# A nanobody against a helical patch of a DUF1330 protein

A phenylalanine is the lone aromatic residue in a mostly helical patch on the target, a DUF1330 domain-containing protein from Pseudomonadota. The binder is a nanobody (VHH). All structures and binding outcomes here are computed, not measured.

Target sequence: MAAFVVVEMEVKDPAAKDRYSKAAGPTIKEFGGEFVAAGAWTQLAGDPGLKNGGIIRFESREQALAWYNSPSYQAALADRDAGMTCRFHLIG

Starting nanobody: QVQLQESGGGLVQPGGSLRLSCAASGDLPSDAVMGWYRQSPGKQRELVATIFSSGSTHHVYSVKGRFTISRENAKNAWYLQMNSLKPEDTGVYYCHAMSLSGKYSWGQGTQVTVSS

Modelled complex:
């Protein structure tokens, strides 16, 4: 059963975000993931939220969790947290 | 804490083959995800291949078709068969196991050197 990591974010430091993206992007494919949507989004209702995001599809919940907790992805977290405010959720 | 031990590294000529083994001391959790990573000189440690608790595998593009990860649950072991080795494959290879909650163990590493 497919699983989805839903990311919302706002850039804090473009240089750190760039380093995160270069390090983290390949890790998604290594665990069988793919972006199915990404970019700025329009809030249709609710309290103010972050203005950008993406949806990453994995073949299973197991693959999504293995990716998130992988040494390769975790190594990018310092740059992620310096570069952006973000929320990550898993559906699946 | 599970402890991991690699074996099977060595020196090999381009085009050759090696089989790396990882043995775990103690029981791995049923949701364990096992992998092989490598660190080439001057580079960061990088993923090579993963085998999931389901038995599904994933190999990074640079080794696809040449390397195969497998596991042997009865022996608490997993393997990396490395064929058609290239000088670019030179590095220290580490086995890795983690639960889906993020608890993990690394092996100490085994050297693979591919040169003429």
């Amino acid at each position: 059963m497919a699983a989805f990591v839903v990311v919302e974010m706002e850039v804090k430091d473009p240089a750190a975000k760039d380093r995160y993206s270069k390090a983290a992007g390949p890790t998604i494919k290594e665990f069988g993931g793919e972006f199915v949507a990404a970019g700025a989004w329009t809030q249709l209702a609710g309290d103010p939220g972050l203005k950008n995001g993406g949806i990453i599809r994995f073949e299973s919940r197991e693959q999504a969790l293995a990716w998130y907790n992988s040494p390769s992805y975790q190594a990018a977290l310092a740059d992620r947290d310096a570069g952006m405010t973000c929320r990550f959720h898993l559906i699946g | 804490q599970v402890q991991l031990q690699e074996s099977g590294g060595g020196l090999v000529q381009p085009g050759g083959s090696l089989r790396l083994s990882c043995a775990a001391s103690g029981d791995l959790p049923s949701d364990a995800v096992m992998g092989w990573y490598r660190q080439s000189p001057g580079k960061q440690r990088e993923l090579v291949a993963t085998i999931f608790s389901s038995g599904s595998t994933h190999h990074v593009y640079s080794v696809k078709g040449r390397f195969t990860i497998s596991r042997e649950n009865a022996k608490n072991a997993w393997y990396l068969q490395m064929n058609s080795l290239k000088p670019e494959d030179t590095g220290v290879y580490y086995c890795h196991a983690m639960s889906l909650s993020g608890k993990y163990s690394w092996g100490q590493g085994t050297q693979v050197t591919v040169s003429s």

Residues are numbered sequentially along each chain, not by an antibody scheme. Each mutant is compared with the parent sequence, the best design so far, and its replacements carry forward only where stated.

## CDR2 beside the target's E62 and Q63

What follows from F52L+S53H? The binder's F52 lies against the target's F31, E62, Q63 and A66, while S53 hydrogen-bonds to E62 through backbone and side chain.

Prediction: The pair is predicted to strengthen binding and enters the parent sequence. L52 touches E62 and Q63, H53 keeps the backbone bond, and neighboring S54 gains backbone and side-chain bonds to E62. The loop may settle differently around this glutamate, though neither replacement can be credited alone.

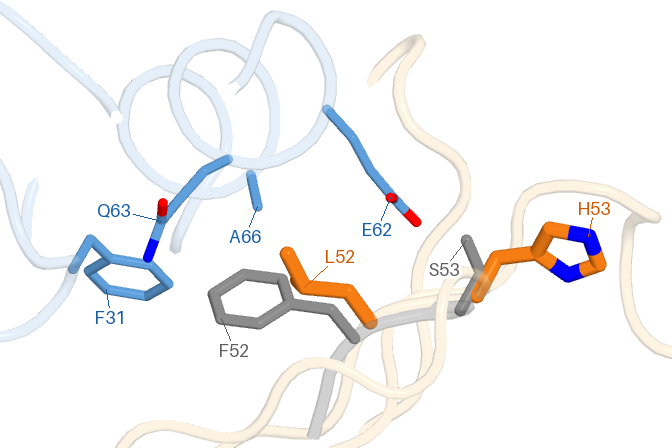
F52L+S53H near the target's F31, E62, Q63 and A66, with old side chains gray, new ones orange and target residues blue. Here and below, any dashes link polar atoms that lie close in one sampled model; only those that persist from model to model count as bonds in the text.

How does H58Y fare? In this parent sequence, H58 of CDR2 touches and hydrogen-bonds to the target's Q63.

Prediction: Predicted binding is improved, and Y58 is kept. Tyrosine retains the Q63 interactions and also reaches the target's F31 and G32, so broader packing probably explains the gain.

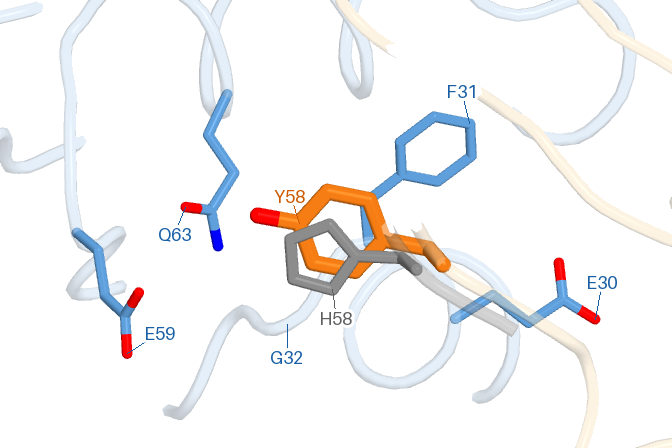
H58Y beside the target's F31, G32 and Q63.

## Position 58 and the CDR3 loop

What does Y58W+G102T do? Y58 contacts the target's F31, G32 and Q63, while G102 in CDR3 only grazes N69.

Prediction: This mutant is predicted to weaken binding greatly, and it cannot be placed reliably on the target. Tryptophan may be too bulky to preserve the Q63 bond, or the loop may need glycine's flexibility.

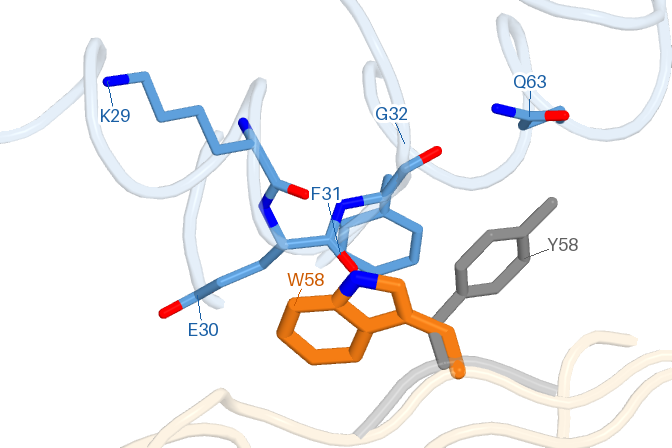
Y58W overlaid on the parent pose, near the target's F31, G32 and Q63.

And Y58Q+G102Y, which replaces the same tyrosine at the target's Q63 and the same glycine near N69?

Prediction: The pair is expected to reduce affinity sharply, and no dependable bound arrangement emerges. Glutamine can hydrogen-bond but is more flexible than a ring. Its effect cannot be separated from the loss of glycine.

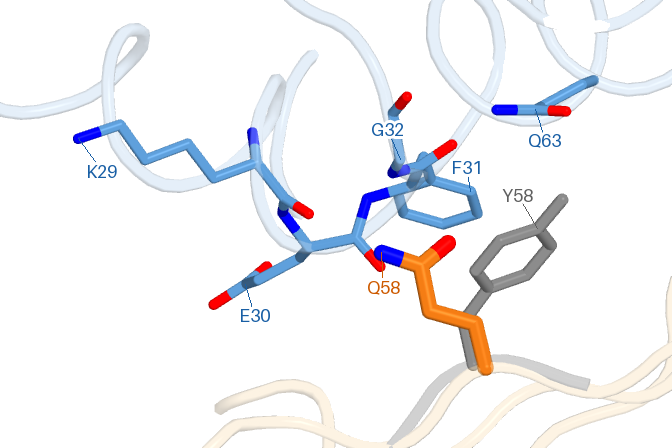
Y58Q overlaid on the parent pose, beside the target's F31, G32 and Q63.

What about Y58W+L100F? Besides replacing the tyrosine bonded to Q63, this changes a CDR3 leucine that rests on the target's E62, L65 and A66 and bonds to N69 through its backbone.

Prediction: Predicted binding is greatly reduced, with the nanobody's placement uncertain. Both side chains grow, and either could crowd the interface.

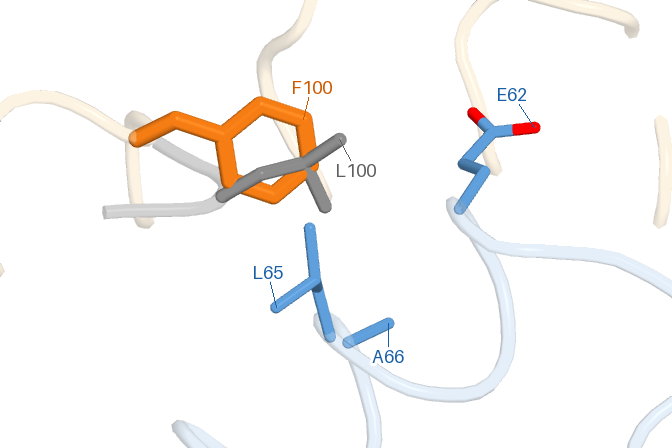
L100F superimposed on the parent pose, with the target's E62, L65 and A66.

How does L100Q alone affect binding, given that leucine's seat on the target's E62, L65 and A66?

Prediction: It is predicted to diminish binding severely. No trustworthy contacts can be read, but a polar amide is plausibly a poor partner for the nonpolar L65 and A66.

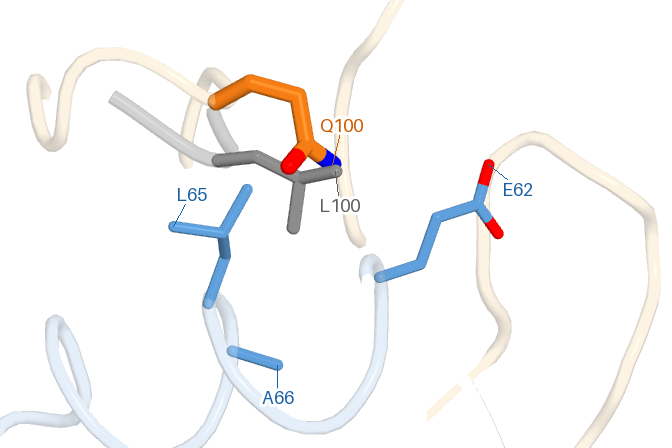
L100Q next to the target's E62, L65 and A66.

## Along the target from E62 to S70

What happens with H53R? The binder's H53 meets the target's E62 through a backbone hydrogen bond.

Prediction: Arginine is expected to reduce affinity markedly, and no clear binding mode remains. The parent's contacts do not explain this, since arginine has the same backbone. A positive charge near a glutamate does not guarantee a salt bridge.

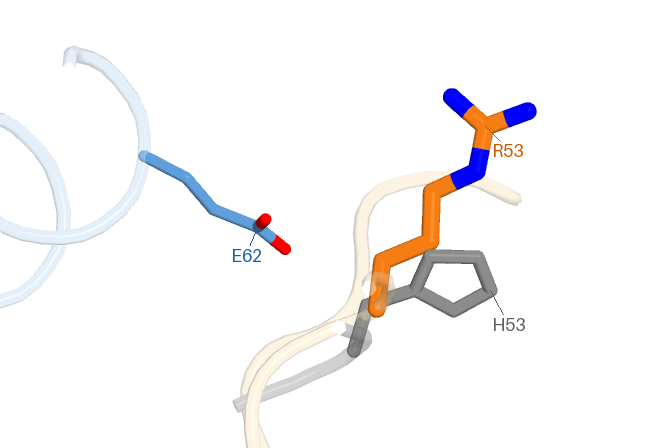
H53R with the target's E62.

What is the effect of M98A+G102Q in CDR3? M98 lies across the target's A66, N69 and S70, and G102 skims N69.

Prediction: The pair is predicted to weaken binding substantially, leaving the complex ill defined. Alanine probably cannot cover the surface that methionine does, although the glycine replacement could also be responsible.

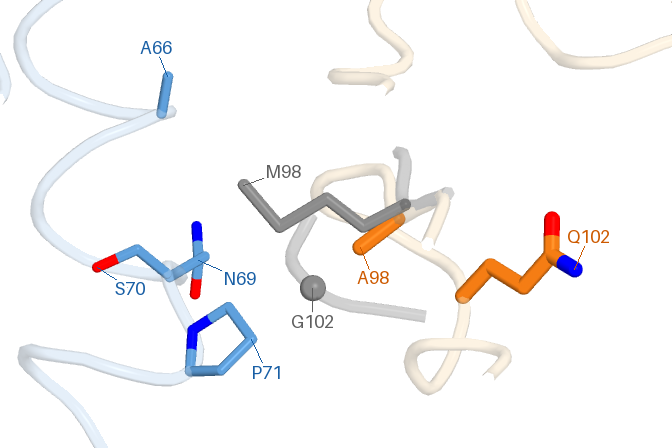
M98A+G102Q overlaid on the parent pose, near the target's A66, N69, S70 and P71.

How does S54D fare? S54 in CDR2 bonds to the target's E62 with its backbone and its hydroxyl.

Prediction: Predicted binding is sharply reduced, without a credible docked structure. Aspartate's charged side chain cannot donate a hydrogen bond and likely repels E62.

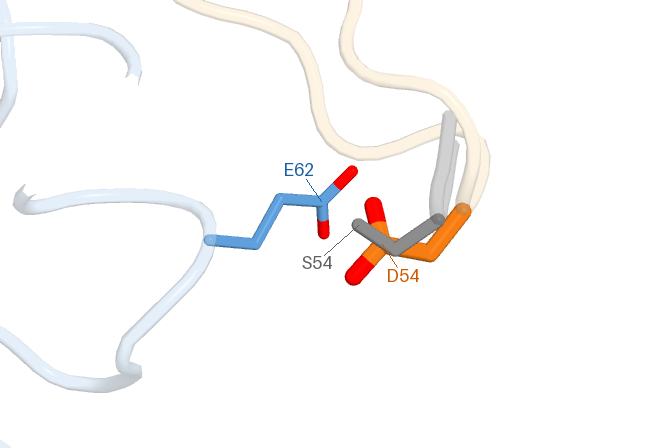
S54D superimposed on the parent pose, beside the target's E62.

What does V33T do in CDR1, where valine rests against the target's A66?

Prediction: It is predicted to diminish binding greatly, and the nanobody's position becomes uncertain. Threonine has nearly valine's shape with a hydroxyl in place of a methyl, which suggests that this contact needs to be nonpolar.

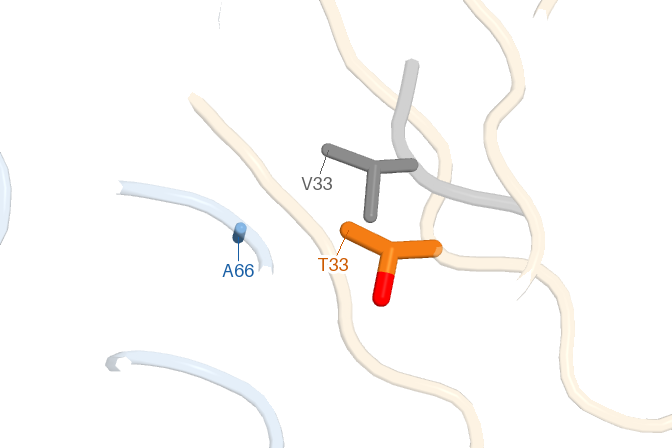
V33T next to the target's A66.

And L52V, at the CDR2 leucine touching the target's E62 and Q63?

Prediction: This mutant is expected to reduce affinity steeply and yields no reliable complex. Valine is shorter and branches nearer the backbone, so it may fail to reach the helix.

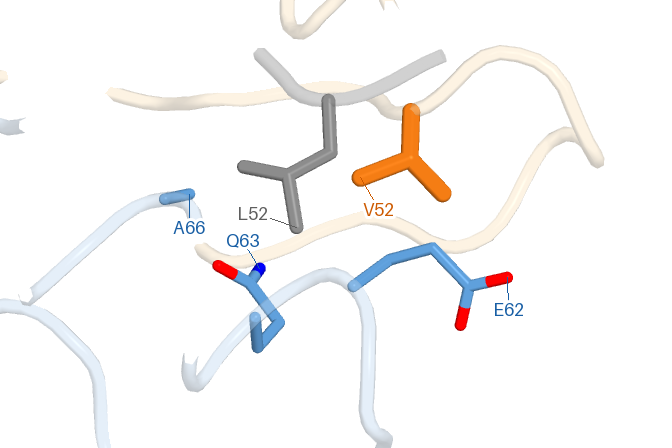
L52V near the target's E62, Q63 and A66.

What comes of S54T, which keeps a hydroxyl where serine bonds to the target's E62?

Prediction: Predicted binding is much reduced, and the bound geometry is unresolved. The added methyl may crowd the loop or turn the hydroxyl away from E62.

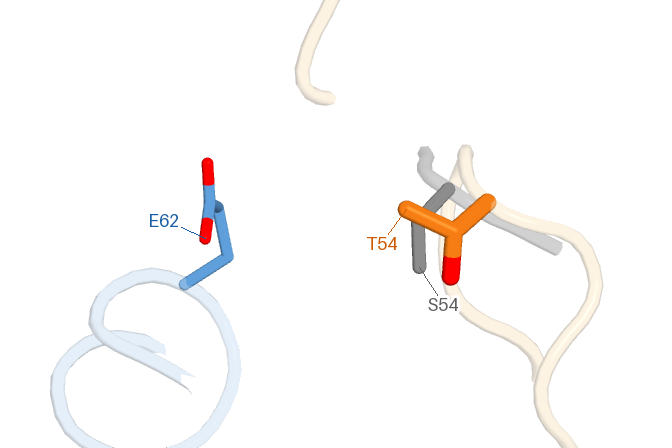
S54T with the target's E62.

## CDR2 between the target's F31 and E62

How does Y58N compare? The binder's tyrosine covers the target's F31, G32 and Q63 and hydrogen-bonds to Q63.

Prediction: Asparagine is predicted to boost binding and joins the parent sequence. N58 keeps the Q63 bond and lies against the target's E30 and F31, while the binder's L52 now also reaches A66. A ring is evidently dispensable here, and a compact amide may let CDR2 sit more snugly.

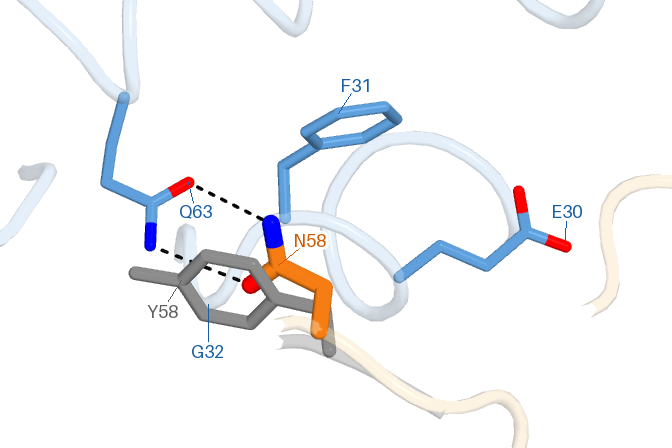
Y58N among the target's E30, F31, G32 and Q63.

What follows from L52S+N58H? L52 contacts the target's E62, Q63 and A66, and N58 spans E30, F31 and Q63.

Prediction: The pair is predicted to weaken binding severely, with no convincing fit to the target. Histidine at 58 is compatible with a modelled complex in earlier designs, so losing leucine's nonpolar bulk may matter more, but this mutant does not isolate it.

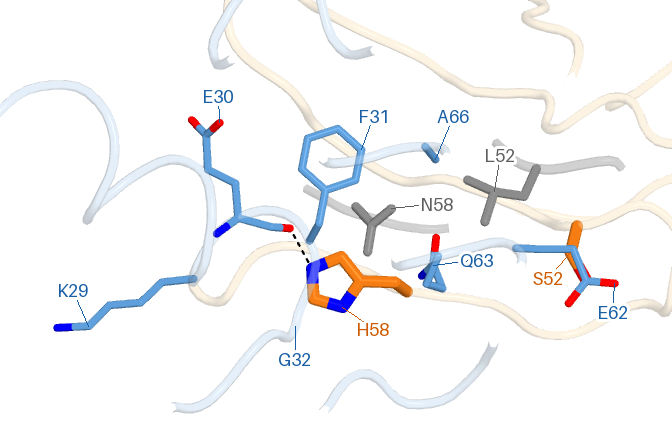
L52S+N58H near the target's E30, F31, E62, Q63 and A66.

What does S54D do with N58 in place? The serine still bonds to the target's E62 through backbone and side chain.

Prediction: It is again expected to reduce affinity greatly. D54 makes no lasting contact with the target, and the binder's H53 loses its backbone bond to E62. Repulsion between the carboxylates may push this stretch of loop away.

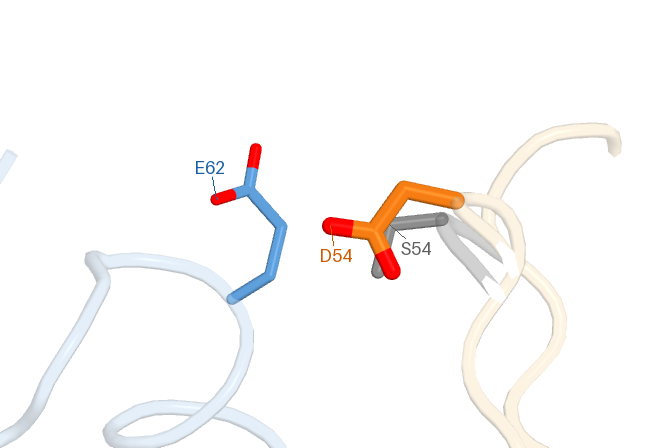
S54D beside the target's E62.

## Around the target's N69 and Q63

How does G102L alone fare? This CDR3 glycine only brushes the target's N69.

Prediction: Leucine is predicted to diminish binding sharply, and the nanobody has no well-defined place on the target. So slight a contact does not explain the loss. The loop may need glycine's small size or backbone freedom, which would also fit the earlier double mutants that replace it.

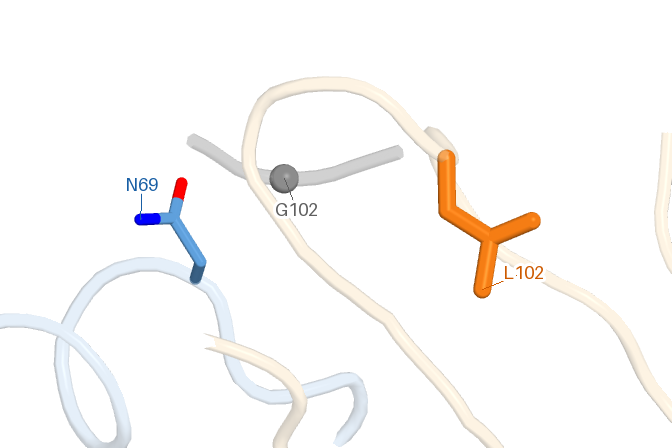
G102L overlaid on the parent pose, near the target's N69.

What about N58S, at the asparagine that touches the target's E30 and F31 and bonds to Q63?

Prediction: Predicted binding is strongly reduced. S58 bonds to the backbone of E30 instead, and the binder's L52 loses contact with A66. Serine seems too short to link F31 with Q63, and its new hydrogen bond does not compensate.

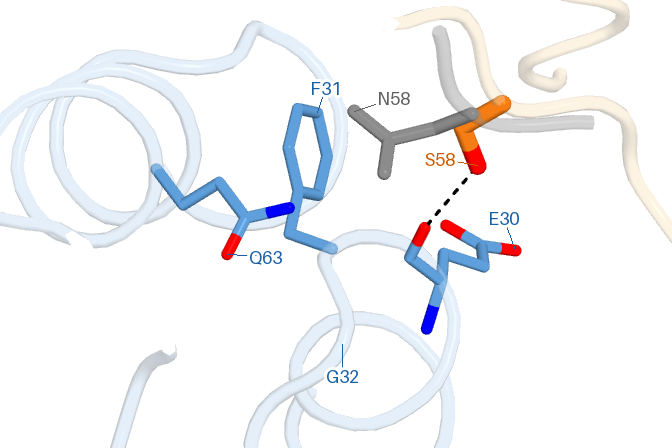
N58S among the target's E30, F31, G32 and Q63.

What is the effect of S56T+L100F? S56 in CDR2 makes only glancing contact with the target's Q63, while the binder's L100 sits on E62, L65 and A66 and has a backbone bond to N69.

Prediction: The pair is expected to reduce affinity greatly, and the modelled complex is unreliable. Both mutants carrying F100 fare poorly, so the ring may be too large for leucine's space, but each has a second replacement that could be responsible.

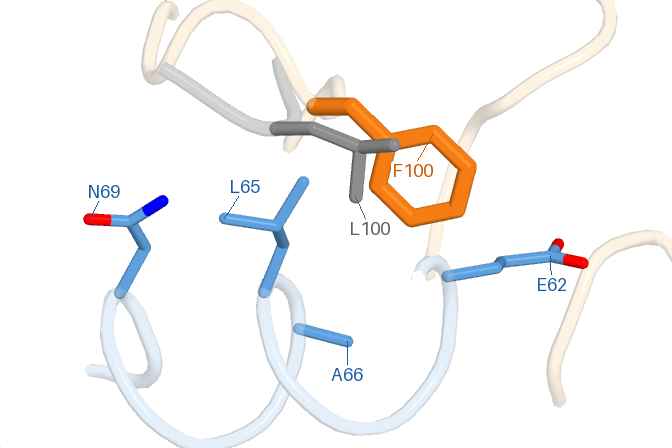
L100F beside the target's E62, L65, A66 and N69.

## The whole interface

The best design carries F52L+S53H+H58N relative to the start. Its predicted binding is greatly improved over the starting nanobody, and its interface is modelled with moderate confidence.

Final nanobody: QVQLQESGGGLVQPGGSLRLSCAASGDLPSDAVMGWYRQSPGKQRELVATILHSGSTNHVYSVKGRFTISRENAKNAWYLQMNSLKPEDTGVYYCHAMSLSGKYSWGQGTQVTVSS

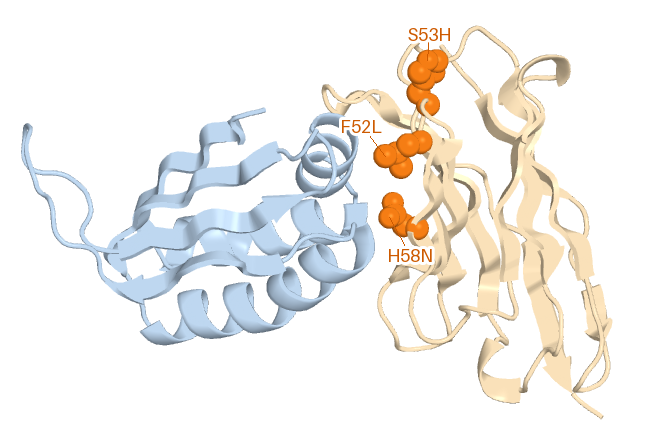
The final complex, with the target pale blue, the binder pale orange and the side chains that differ from the start as orange spheres.

The predictions favor nonpolar side chains around the target's A66, supplied by the binder's V33, L52, M98 and L100. Polar replacements at 33 or 100 and a shorter side chain at 52 are each disfavored, while M98 is changed only in a pair. The binder's Y37, H96 and W106 surround the target's P71, and its L47, T50 and V60 lie against E30 or F31. These positions are never varied, so their preferences are unknown.

On the polar side, the predictions favor the binder's H53 and S54 bonded to the target's E62. At position 58 they favor a side chain that touches the target's F31 while bonding to Q63, with asparagine ahead of tyrosine. They also favor keeping glycine at binder position 102, despite its scant contact, and avoiding arginine at 53, a negative charge or an extra methyl at 54, and a side chain as short as serine at 58.